The starting design was a nanobody modelled against a STAS-like domain-containing protein from Coprobacillaceae.

Target sequence: MEIEIVQYAQGDTAVSYDEGKKCYAEIKKCLNKNERIILNFKDVNYVITAFLNPIIGDLIMENDENIMNRIEIENANNDILNKIKIVKDGALLKRNDLDEE

Starting nanobody: QVQLQESGGGLVQAGGSLRLSCAASGITISTYLAAWYRQTPGKQRERIAIILLDGRTSYVDSVKGRFTISRDDAKNTMYLQMNSLIPEDTAVYYCNLLDGDFDRPIEFWGRGTQVTVSS

Computed backbone of the complex, before any changes:
């Protein structure tokens, strides 16, 4: 299943927390079908971490920690990849604190 | 206290031009994403132009080529130059500053300025 991130942007920028939440709701529908998910950043030049947090952060917190193995990132520039890593690492750290020793 | 104050709105004939200003106090515009939104009655507020921290700009298709966002860091003011205006541009225009480097965004809004484009 391919999710076009540009559909949750205005122009070539994705800076809406609420649109990030809508994107995650669509991802959840795809997860129920047991398919690999492609997050396609074609035509997206800029995101904020607050947009990515409901997409990547909530994904990690609400599912098996191996869920990122089902996610493929396509066409993201280096700035976007760095922000994805920041959000992912932050969520994994929070998850480990909740899972006990 | 953070305040954003829009000015430069008003009534203009179709095909005309206006320049909107947004002066900031209590906050430094250049450390935020800066944007212009507009809203017509009964519709959701729409972001039409944004200027990124590195100075890159982005526009929605309906204003691309007609509107130009800019900022003057020395005056702590951002602008929207609006050319070739059409009646569909009639709206309340808001300036917005956004810091999105947190789990949730931090936003500041102006009070808005009315632009009315007569046919």
């Amino acid at each position: 299943m391919e999710i076009e991130i540009v559909q949750y942007a205005q122009g070539d920028t994705a800076v809406s927390y609420d649109e990030g939440k809508k994107c995650y709701a669509e991802i959840k529908k795809c997860l129920n079908k047991n398919e690999r998910i492609i997050l396609n950043f074609k035509d997206v030049n800029y995101v904020i971490t607050a947009f990515l947090n409901p997409i990547i952060g909530d994904l990690i917190m609400e599912n098996d920690e191996n869920i990122m193995n089902r996610i493929e990132i396509e066409n993201a520039n280096n700035d976007i990849l760095n922000k994805i890593k920041i959000v992912k690492d932050g969520a994994l750290l929070k998850r480990n604190d909740l899972d006990e020793e | 206290q953070v305040q954003l104050q829009e000015s430069g709105g008003g009534l203009v004939q179709a095909g005309g031009s206006l320049r909107l200003s947004c002066a900031a106090s209590g906050i430094t515009i250049s450390t935020y994403l800066a944007a212009w939104y507009r809203q017509t009655p009964g519709k959701q507020r729409e972001r039409i132009a944004i200027i990124l921290l590195d100075g890159r700009t982005s526009y929605v298709d309906s204003v691309k080529g007609r509107f130009t966002i800019s900022r003057d860091d020395a005056k702590n003011t951002m602008y929207l130059q609006m050319n070739s205006l059409i009646p569909e541009d009639t709206a309340v225009y808001y300036c917005n500053l956004l810091d999105g480097d947190f789990d949730r965004p931090i936003e500041f809004w102006g009070r808005g300025t009315q632009v009315t484009v007569s046919s």

Residues are numbered sequentially along each chain, without an antibody scheme. Every structure and binding outcome described here was predicted by computation, and none was measured.

The nanobody's CDR3 lay along a helical part of the target. Backbone groups of Gly100, Asp101 and Phe102 hydrogen-bonded to target Thr49 and Ala50, and Asp103 formed a salt bridge with target Lys94. Arg104 and Pro105 rested against target Tyr17, with Pro105 also reaching Ala50.

The other contacts were with the target's loops. Binder Leu33 in CDR1 and Leu52 in CDR2 leaned on target Tyr46, while binder Ile50 and Leu98 met target Val15. Ser58 in CDR2 hydrogen-bonded to target Asp12. From the framework, Arg47 engaged target Gln10 and Thr13, and Val60 touched Gln10. This design was the first template, the running best on which each candidate was built and against which it was judged.

The first candidate combined L52F and F102Y, and the modelled interface deteriorated sharply. Binder Leu52 had lain against target Tyr46, and Phe102 had bonded to target Ala50 through its backbone. With a ring added at one site and a hydroxyl at the other, no reliable pose emerged, and neither substitution could be blamed individually.

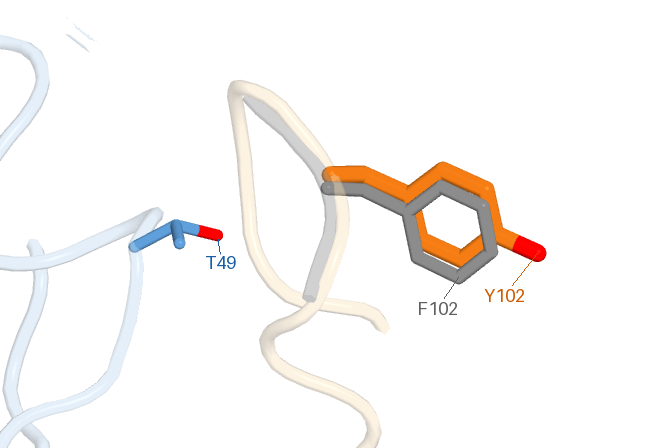
F102Y is shown near target Thr49, with the old side chain in gray, the new one in orange and target residues in blue. Here and below, any dashes link polar atoms that lie close in one sampled model; the description keeps to bonds found in a majority of the models.

Pairing L33F with L52F was predicted to weaken binding greatly. Both binder leucines had touched target Tyr46, and their replacement left the nanobody without a dependable placement. Aromatic rings often stack well with tyrosine, but they need room and a suitable angle, which this site may not have offered.

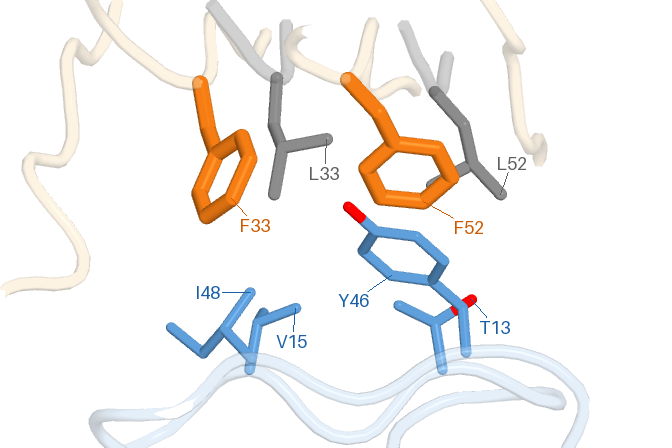
L52F and L33F are shown with target Thr13, Val15, Tyr46 and Ile48.

L33F alone also brought a large deterioration of the modelled interface. Once again the pose was uncertain, so this substitution was sufficient to upset the starting design. A flat, rigid ring presumably fitted less well beside target Tyr46 than the smaller, branched leucine.

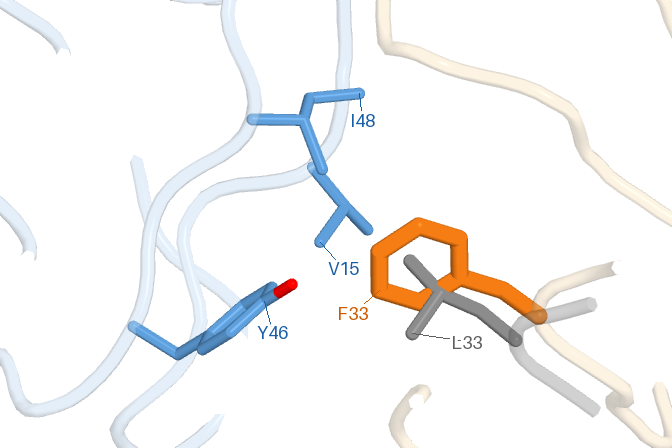
L33F is shown with target Val15, Tyr46 and Ile48.

S58R, in CDR2, was predicted to strengthen binding. Where serine had offered target Asp12 a hydrogen bond, arginine lay against it and formed a salt bridge. Binder Leu33 also picked up target Val15, while binder Arg47 lost its bond to the backbone of target Gln10. A long, positive side chain beside an acidic loop residue was the likely source of the gain. This candidate became the template.

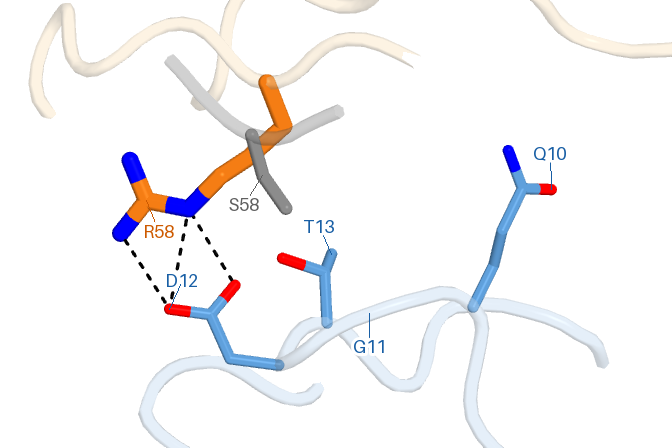
S58R is shown with target Gln10, Gly11, Asp12 and Thr13.

With A34V and D101S, the modelled interface improved. Binder position 34, in CDR1, had no steady target contact before or after. Asp101 had made a backbone hydrogen bond to target Thr49, which Ser101 only grazed, and binder Gly100 lost one of its bonds to that threonine. Meanwhile binder Leu33 left target Tyr46 and, together with Leu98, settled against target Ile48. Better hydrophobic packing may have outweighed the lost bonds, although neither substitution was tested separately. Both were carried into the template.

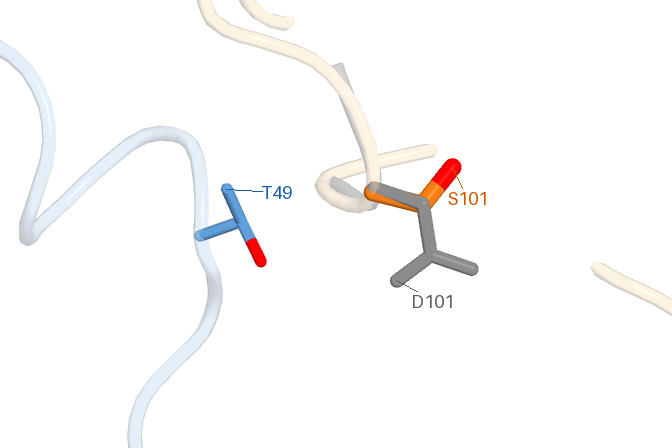
D101S is shown beside target Thr49.

The next candidate carried L52M, L53M and D103K, and predicted binding weakened substantially. Binder Met52 kept target Tyr46 and reached Thr13, and Met53 preserved the backbone hydrogen bond to Tyr46 that Leu53 made in the template. Asp103, however, had supplied a salt bridge to target Lys94 and a backbone bond to target Asn53. Lys103 still touched Asn53 but lost both bonds and put a positive charge near Lys94. Binder Leu98 also left target Ile48. Charge repulsion was the most plausible cause, though the methionines may have contributed.

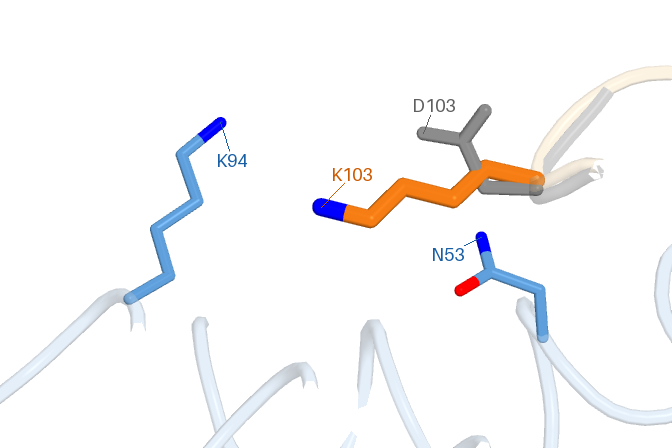
D103K is shown with target Asn53 and Lys94.

R56W, G100W and R104S together made the modelled interface deteriorate severely, and no trustworthy pose remained. Binder Arg56 had only brushed target Asn45 and Tyr46, whereas Arg104 had rested on Tyr17 and Gly100 had bonded backbone to backbone with Thr49 and Ala50. Glycine lets main chains approach closely, so tryptophan there was a natural suspect, but its effect was not isolated.

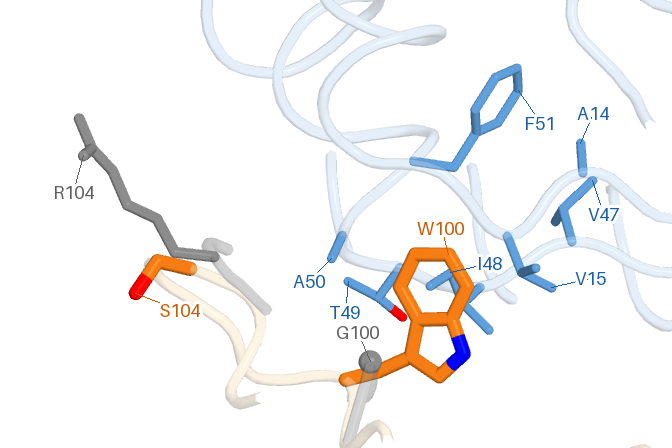
G100W and R104S are overlaid on the earlier design's pose, near target residues including Val15, Ile48, Thr49 and Ala50.

A candidate with R58S and F102D was predicted to weaken binding considerably. Returning to serine traded the salt bridge with target Asp12 for the original hydrogen bond. Binder Asp102 lost the backbone bond to target Ala50 and made only slight contact there. Binder Arg47 regained its bond to the backbone of target Gln10, and binder Gly100 and Ser101 added bonds to target Thr49, without making up the deficit. The result agreed with the earlier benefit of arginine, although the new aspartate may have shared the blame.

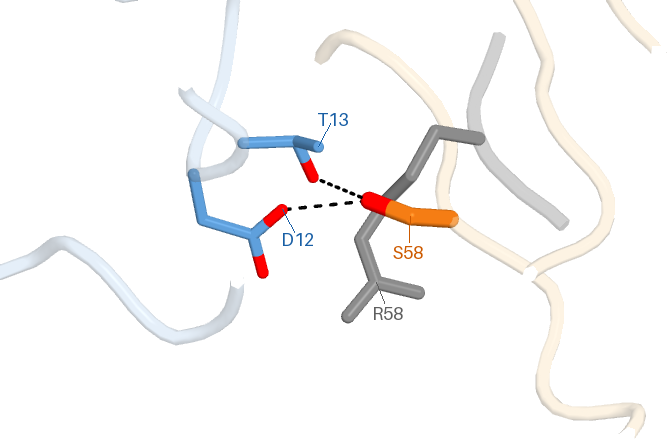
R58S is shown with target Asp12 and Thr13.

When L52F was joined by D54P, the modelled interface deteriorated drastically. In the template, binder Leu52 sat against target Tyr46 and Asp54 skimmed it; the candidate could not be placed with confidence. Phenylalanine had again accompanied a lost pose, but proline could also have distorted CDR2 by restricting its backbone.

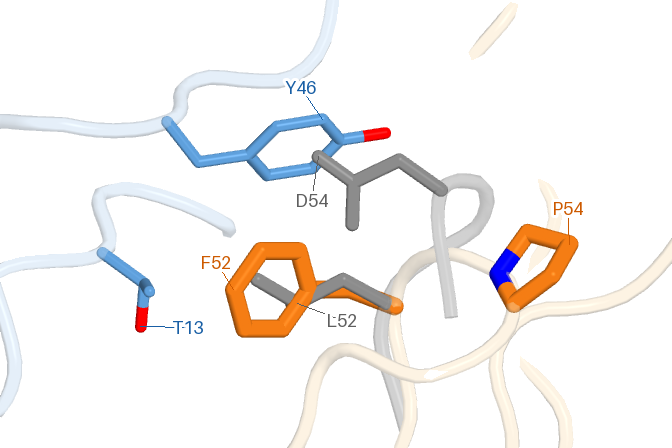
L52F and D54P are shown with target Thr13 and Tyr46.

L52A by itself was predicted to weaken binding greatly. Cutting the binder's leucine back to a methyl group removed most of the side chain that had met target Tyr46, and the pose became unreliable. This suggested that the hydrophobic contact was an important anchor.

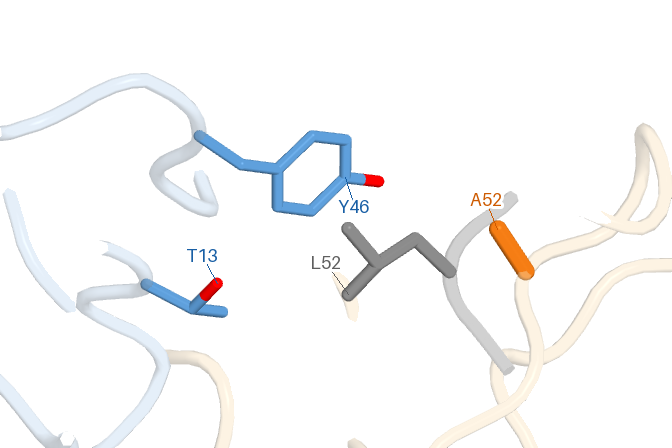
L52A is overlaid on the earlier design's pose, beside target Thr13 and Tyr46.

For L52V with R58K, predicted binding weakened, though less dramatically. Binder Val52 still touched target Tyr46. Lys58 retained the salt bridge to target Asp12, but its packing shifted from that residue to Thr13. Keeping the general chemistry apparently preserved the pose, while leucine's extra reach, arginine's broad charged tip, or both gave the template a better fit.

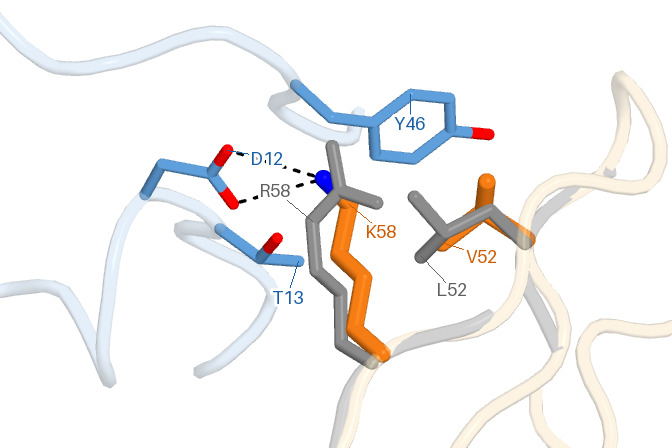
R58K and L52V are shown with target Asp12, Thr13 and Tyr46.

Introducing L52H, G100A and R104G caused a steep deterioration of the modelled interface. These binder positions had engaged target Tyr46, the Thr49 and Ala50 backbone, and Tyr17, respectively. Placing a polar ring at the first, adding a methyl at the second and removing the side chain at the third left no credible pose. Any of them could have been responsible.

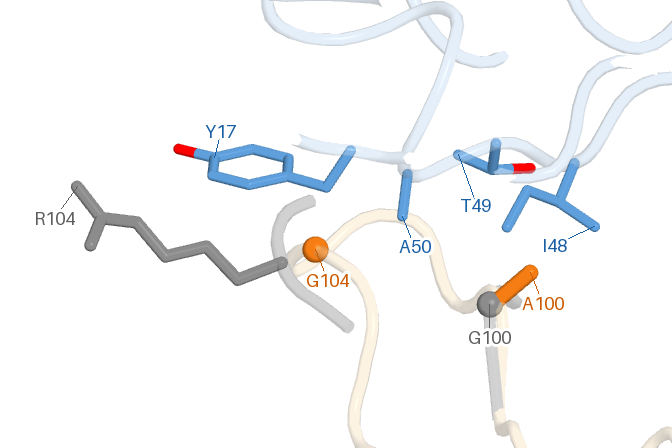
G100A and R104G are overlaid on the earlier design's pose, with target Tyr17, Ile48, Thr49 and Ala50.

P105Y, in CDR3, was predicted to weaken binding markedly. Tyrosine touched target Tyr17 and Ala50 just as proline had, but its neighbours rearranged. Binder Gly100 gained a backbone bond to target Thr49, and Phe102 gained bonds to Thr49 and Asn53. At the same time, binder Asp103 lost its hold on target Asn53 and Arg104 came away from Tyr17. Proline's compact, rigid ring had probably kept the loop in a more useful shape.

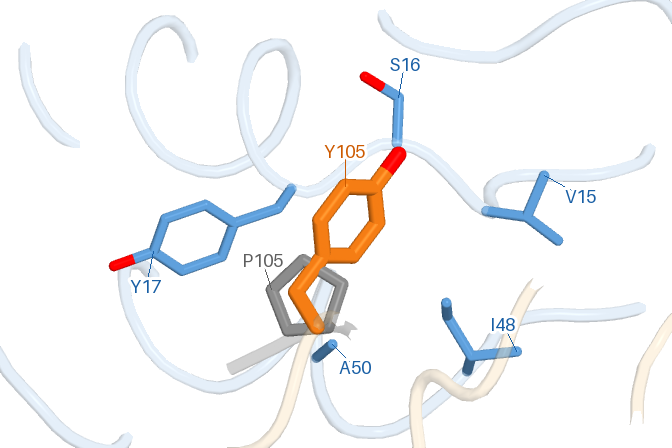
P105Y is shown with target Val15, Ser16, Tyr17, Ile48 and Ala50.

With P105F, the modelled interface likewise deteriorated heavily. The new ring kept target Tyr17 and Ala50, and binder Gly100 gained a bond to target Thr49. However, binder Phe102 lost its backbone bond to Ala50, Asp103 no longer nestled against target Asn53, and Arg104 again left Tyr17. Since phenylalanine lacks tyrosine's hydroxyl, the shared problem was more likely aromatic bulk or the loss of proline's constraint.

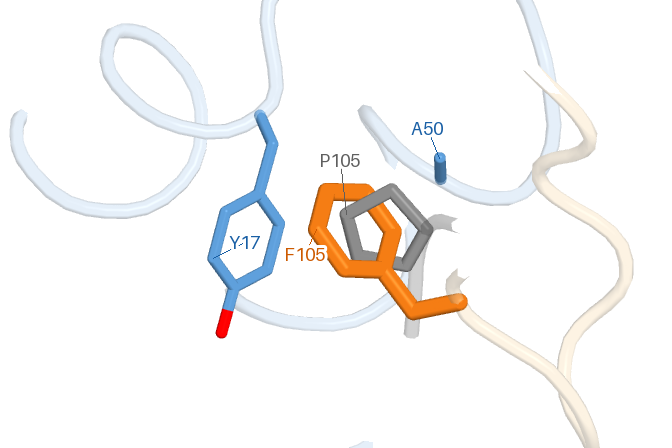
P105F is shown with target Tyr17 and Ala50, with the old binder overlaid on the new pose.

The single substitution D54Y weakened predicted binding by a wide margin. Binder Asp54 had scarcely reached target Tyr46, and the tyrosine found no steady partner. Farther away, binder Leu33 and Leu98 both lost target Ile48. The local contacts did not explain this; perhaps the aspartate helped to shape CDR2.

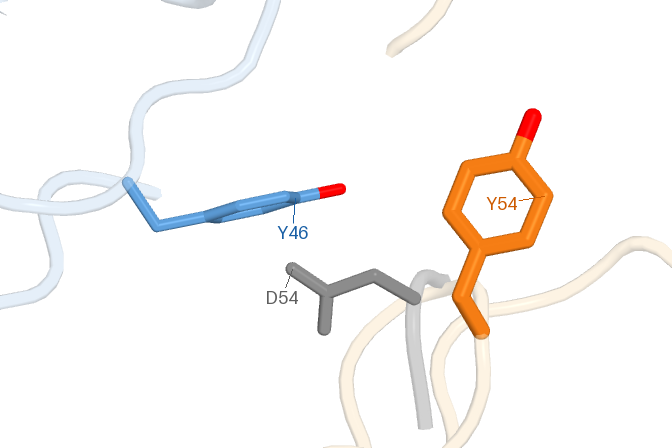
D54Y is shown near target Tyr46.

T31S, R56G and F102G were made together, and the modelled interface improved. Binder position 31, in CDR1, remained without steady contact, and Gly56 gave up arginine's faint touch on target Asn45 and Tyr46. Gly102 kept the backbone bond to target Ala50, showing that this bond did not require the phenylalanine ring. No new contact accounted for the gain, though smaller side chains may have let the loops settle more easily. All three substitutions entered the template.

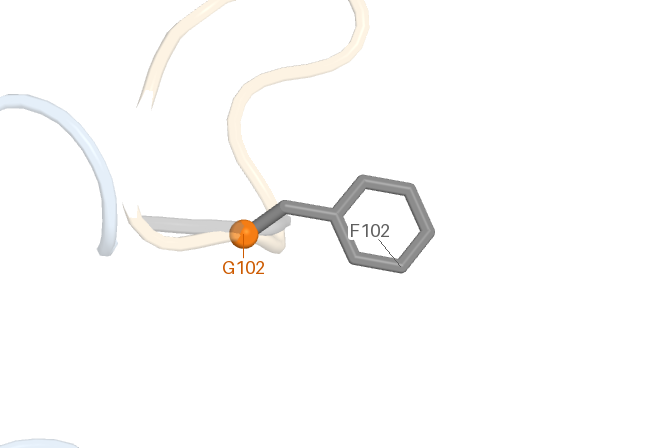
F102G is shown, with no target residue close enough to be drawn.

On this template, L33F with D54Q was predicted to weaken binding sharply. This time binder Phe33 was accommodated, touching target Ile48 as leucine had. Gln54 lost aspartate's slight contact with target Tyr46, and binder Leu53 lost its backbone bond to the same tyrosine. Single substitutions at both positions had already fared poorly, so either could have disturbed the fit.

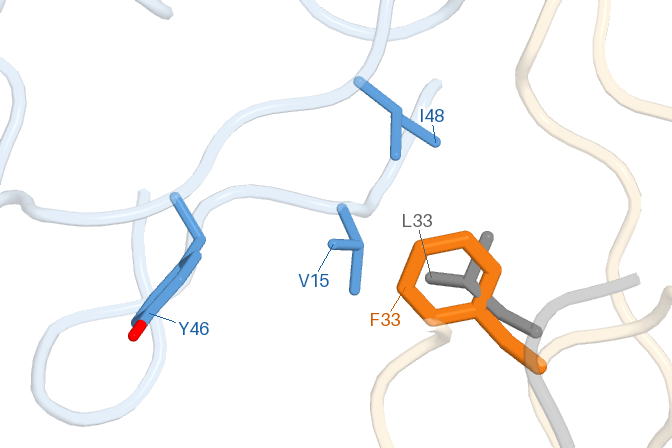
L33F is shown against target Val15, Tyr46 and Ile48.

The modelled interface deteriorated with L53V and R58P. Binder Val53 made only marginal contact with target Tyr46, without the backbone bond. Pro58 could not form a salt bridge and merely skirted target Asp12 and Thr13, while binder Leu33 lost target Ile48. Both missing polar interactions probably mattered, but their shares could not be separated.

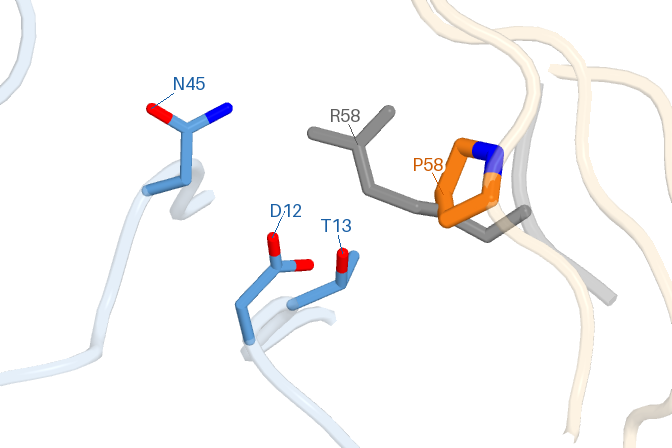
R58P is shown with target Asp12, Thr13 and Asn45.

Combining I50K with L52F weakened predicted binding severely and left the pose unresolved. In the template, binder Ile50 lightly touched target Val15 and Leu52 lay against target Tyr46. A charge beside a hydrophobic patch may have been costly, though every earlier candidate containing Phe52 had also lost its pose.

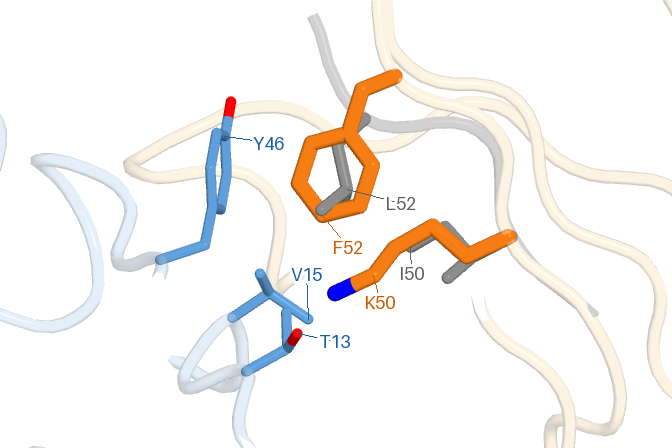
L52F and I50K are overlaid on the earlier design's pose, with target Thr13, Val15 and Tyr46.

The best design overall carried T31S, A34V, R56G, S58R, D101S and F102G. Its modelled interface was confidently placed and greatly improved over the start.

Final nanobody: QVQLQESGGGLVQAGGSLRLSCAASGITISSYLVAWYRQTPGKQRERIAIILLDGGTRYVDSVKGRFTISRDDAKNTMYLQMNSLIPEDTAVYYCNLLDGSGDRPIEFWGRGTQVTVSS

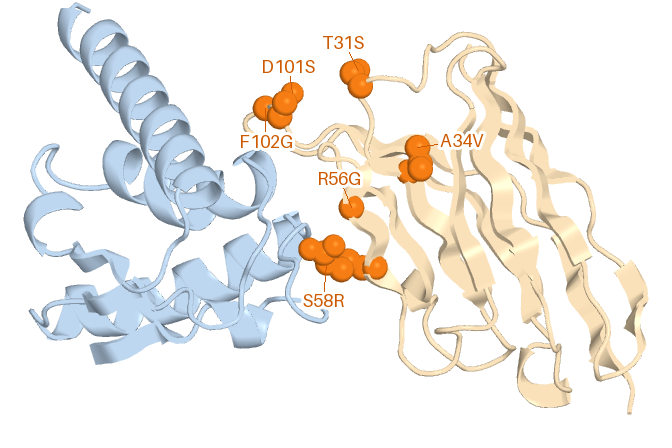
The whole final complex is shown with the target in pale blue, the binder in pale orange and the side chains that differ from the start as orange spheres.

Against this target, the predictions favored medium-sized aliphatic side chains on the hydrophobic loop surface: binder Leu52 against target Tyr46, and binder Leu33 against target Ile48. Binder Leu53 added a backbone bond to Tyr46, and framework Arg47 held target Gln10. Complementary charges were also preferred, with binder Arg58 facing target Asp12 and binder Asp103 facing target Lys94. In CDR3, the best model used Gly100 and Gly102 for backbone bonds at target Thr49 and Ala50, with Arg104 and Pro105 against target Tyr17.

The clearest things to avoid, according to single-substitution predictions, were phenylalanine at binder position 33, alanine at 52, tyrosine at 54 and phenylalanine or tyrosine at 105. Combined substitutions argued more tentatively against rings at 52, any side chain at 100, an acid at 102 and lysine at 50 or 103. The predictions favored close fit and matched charge, and the added aromatic bulk tried here never helped.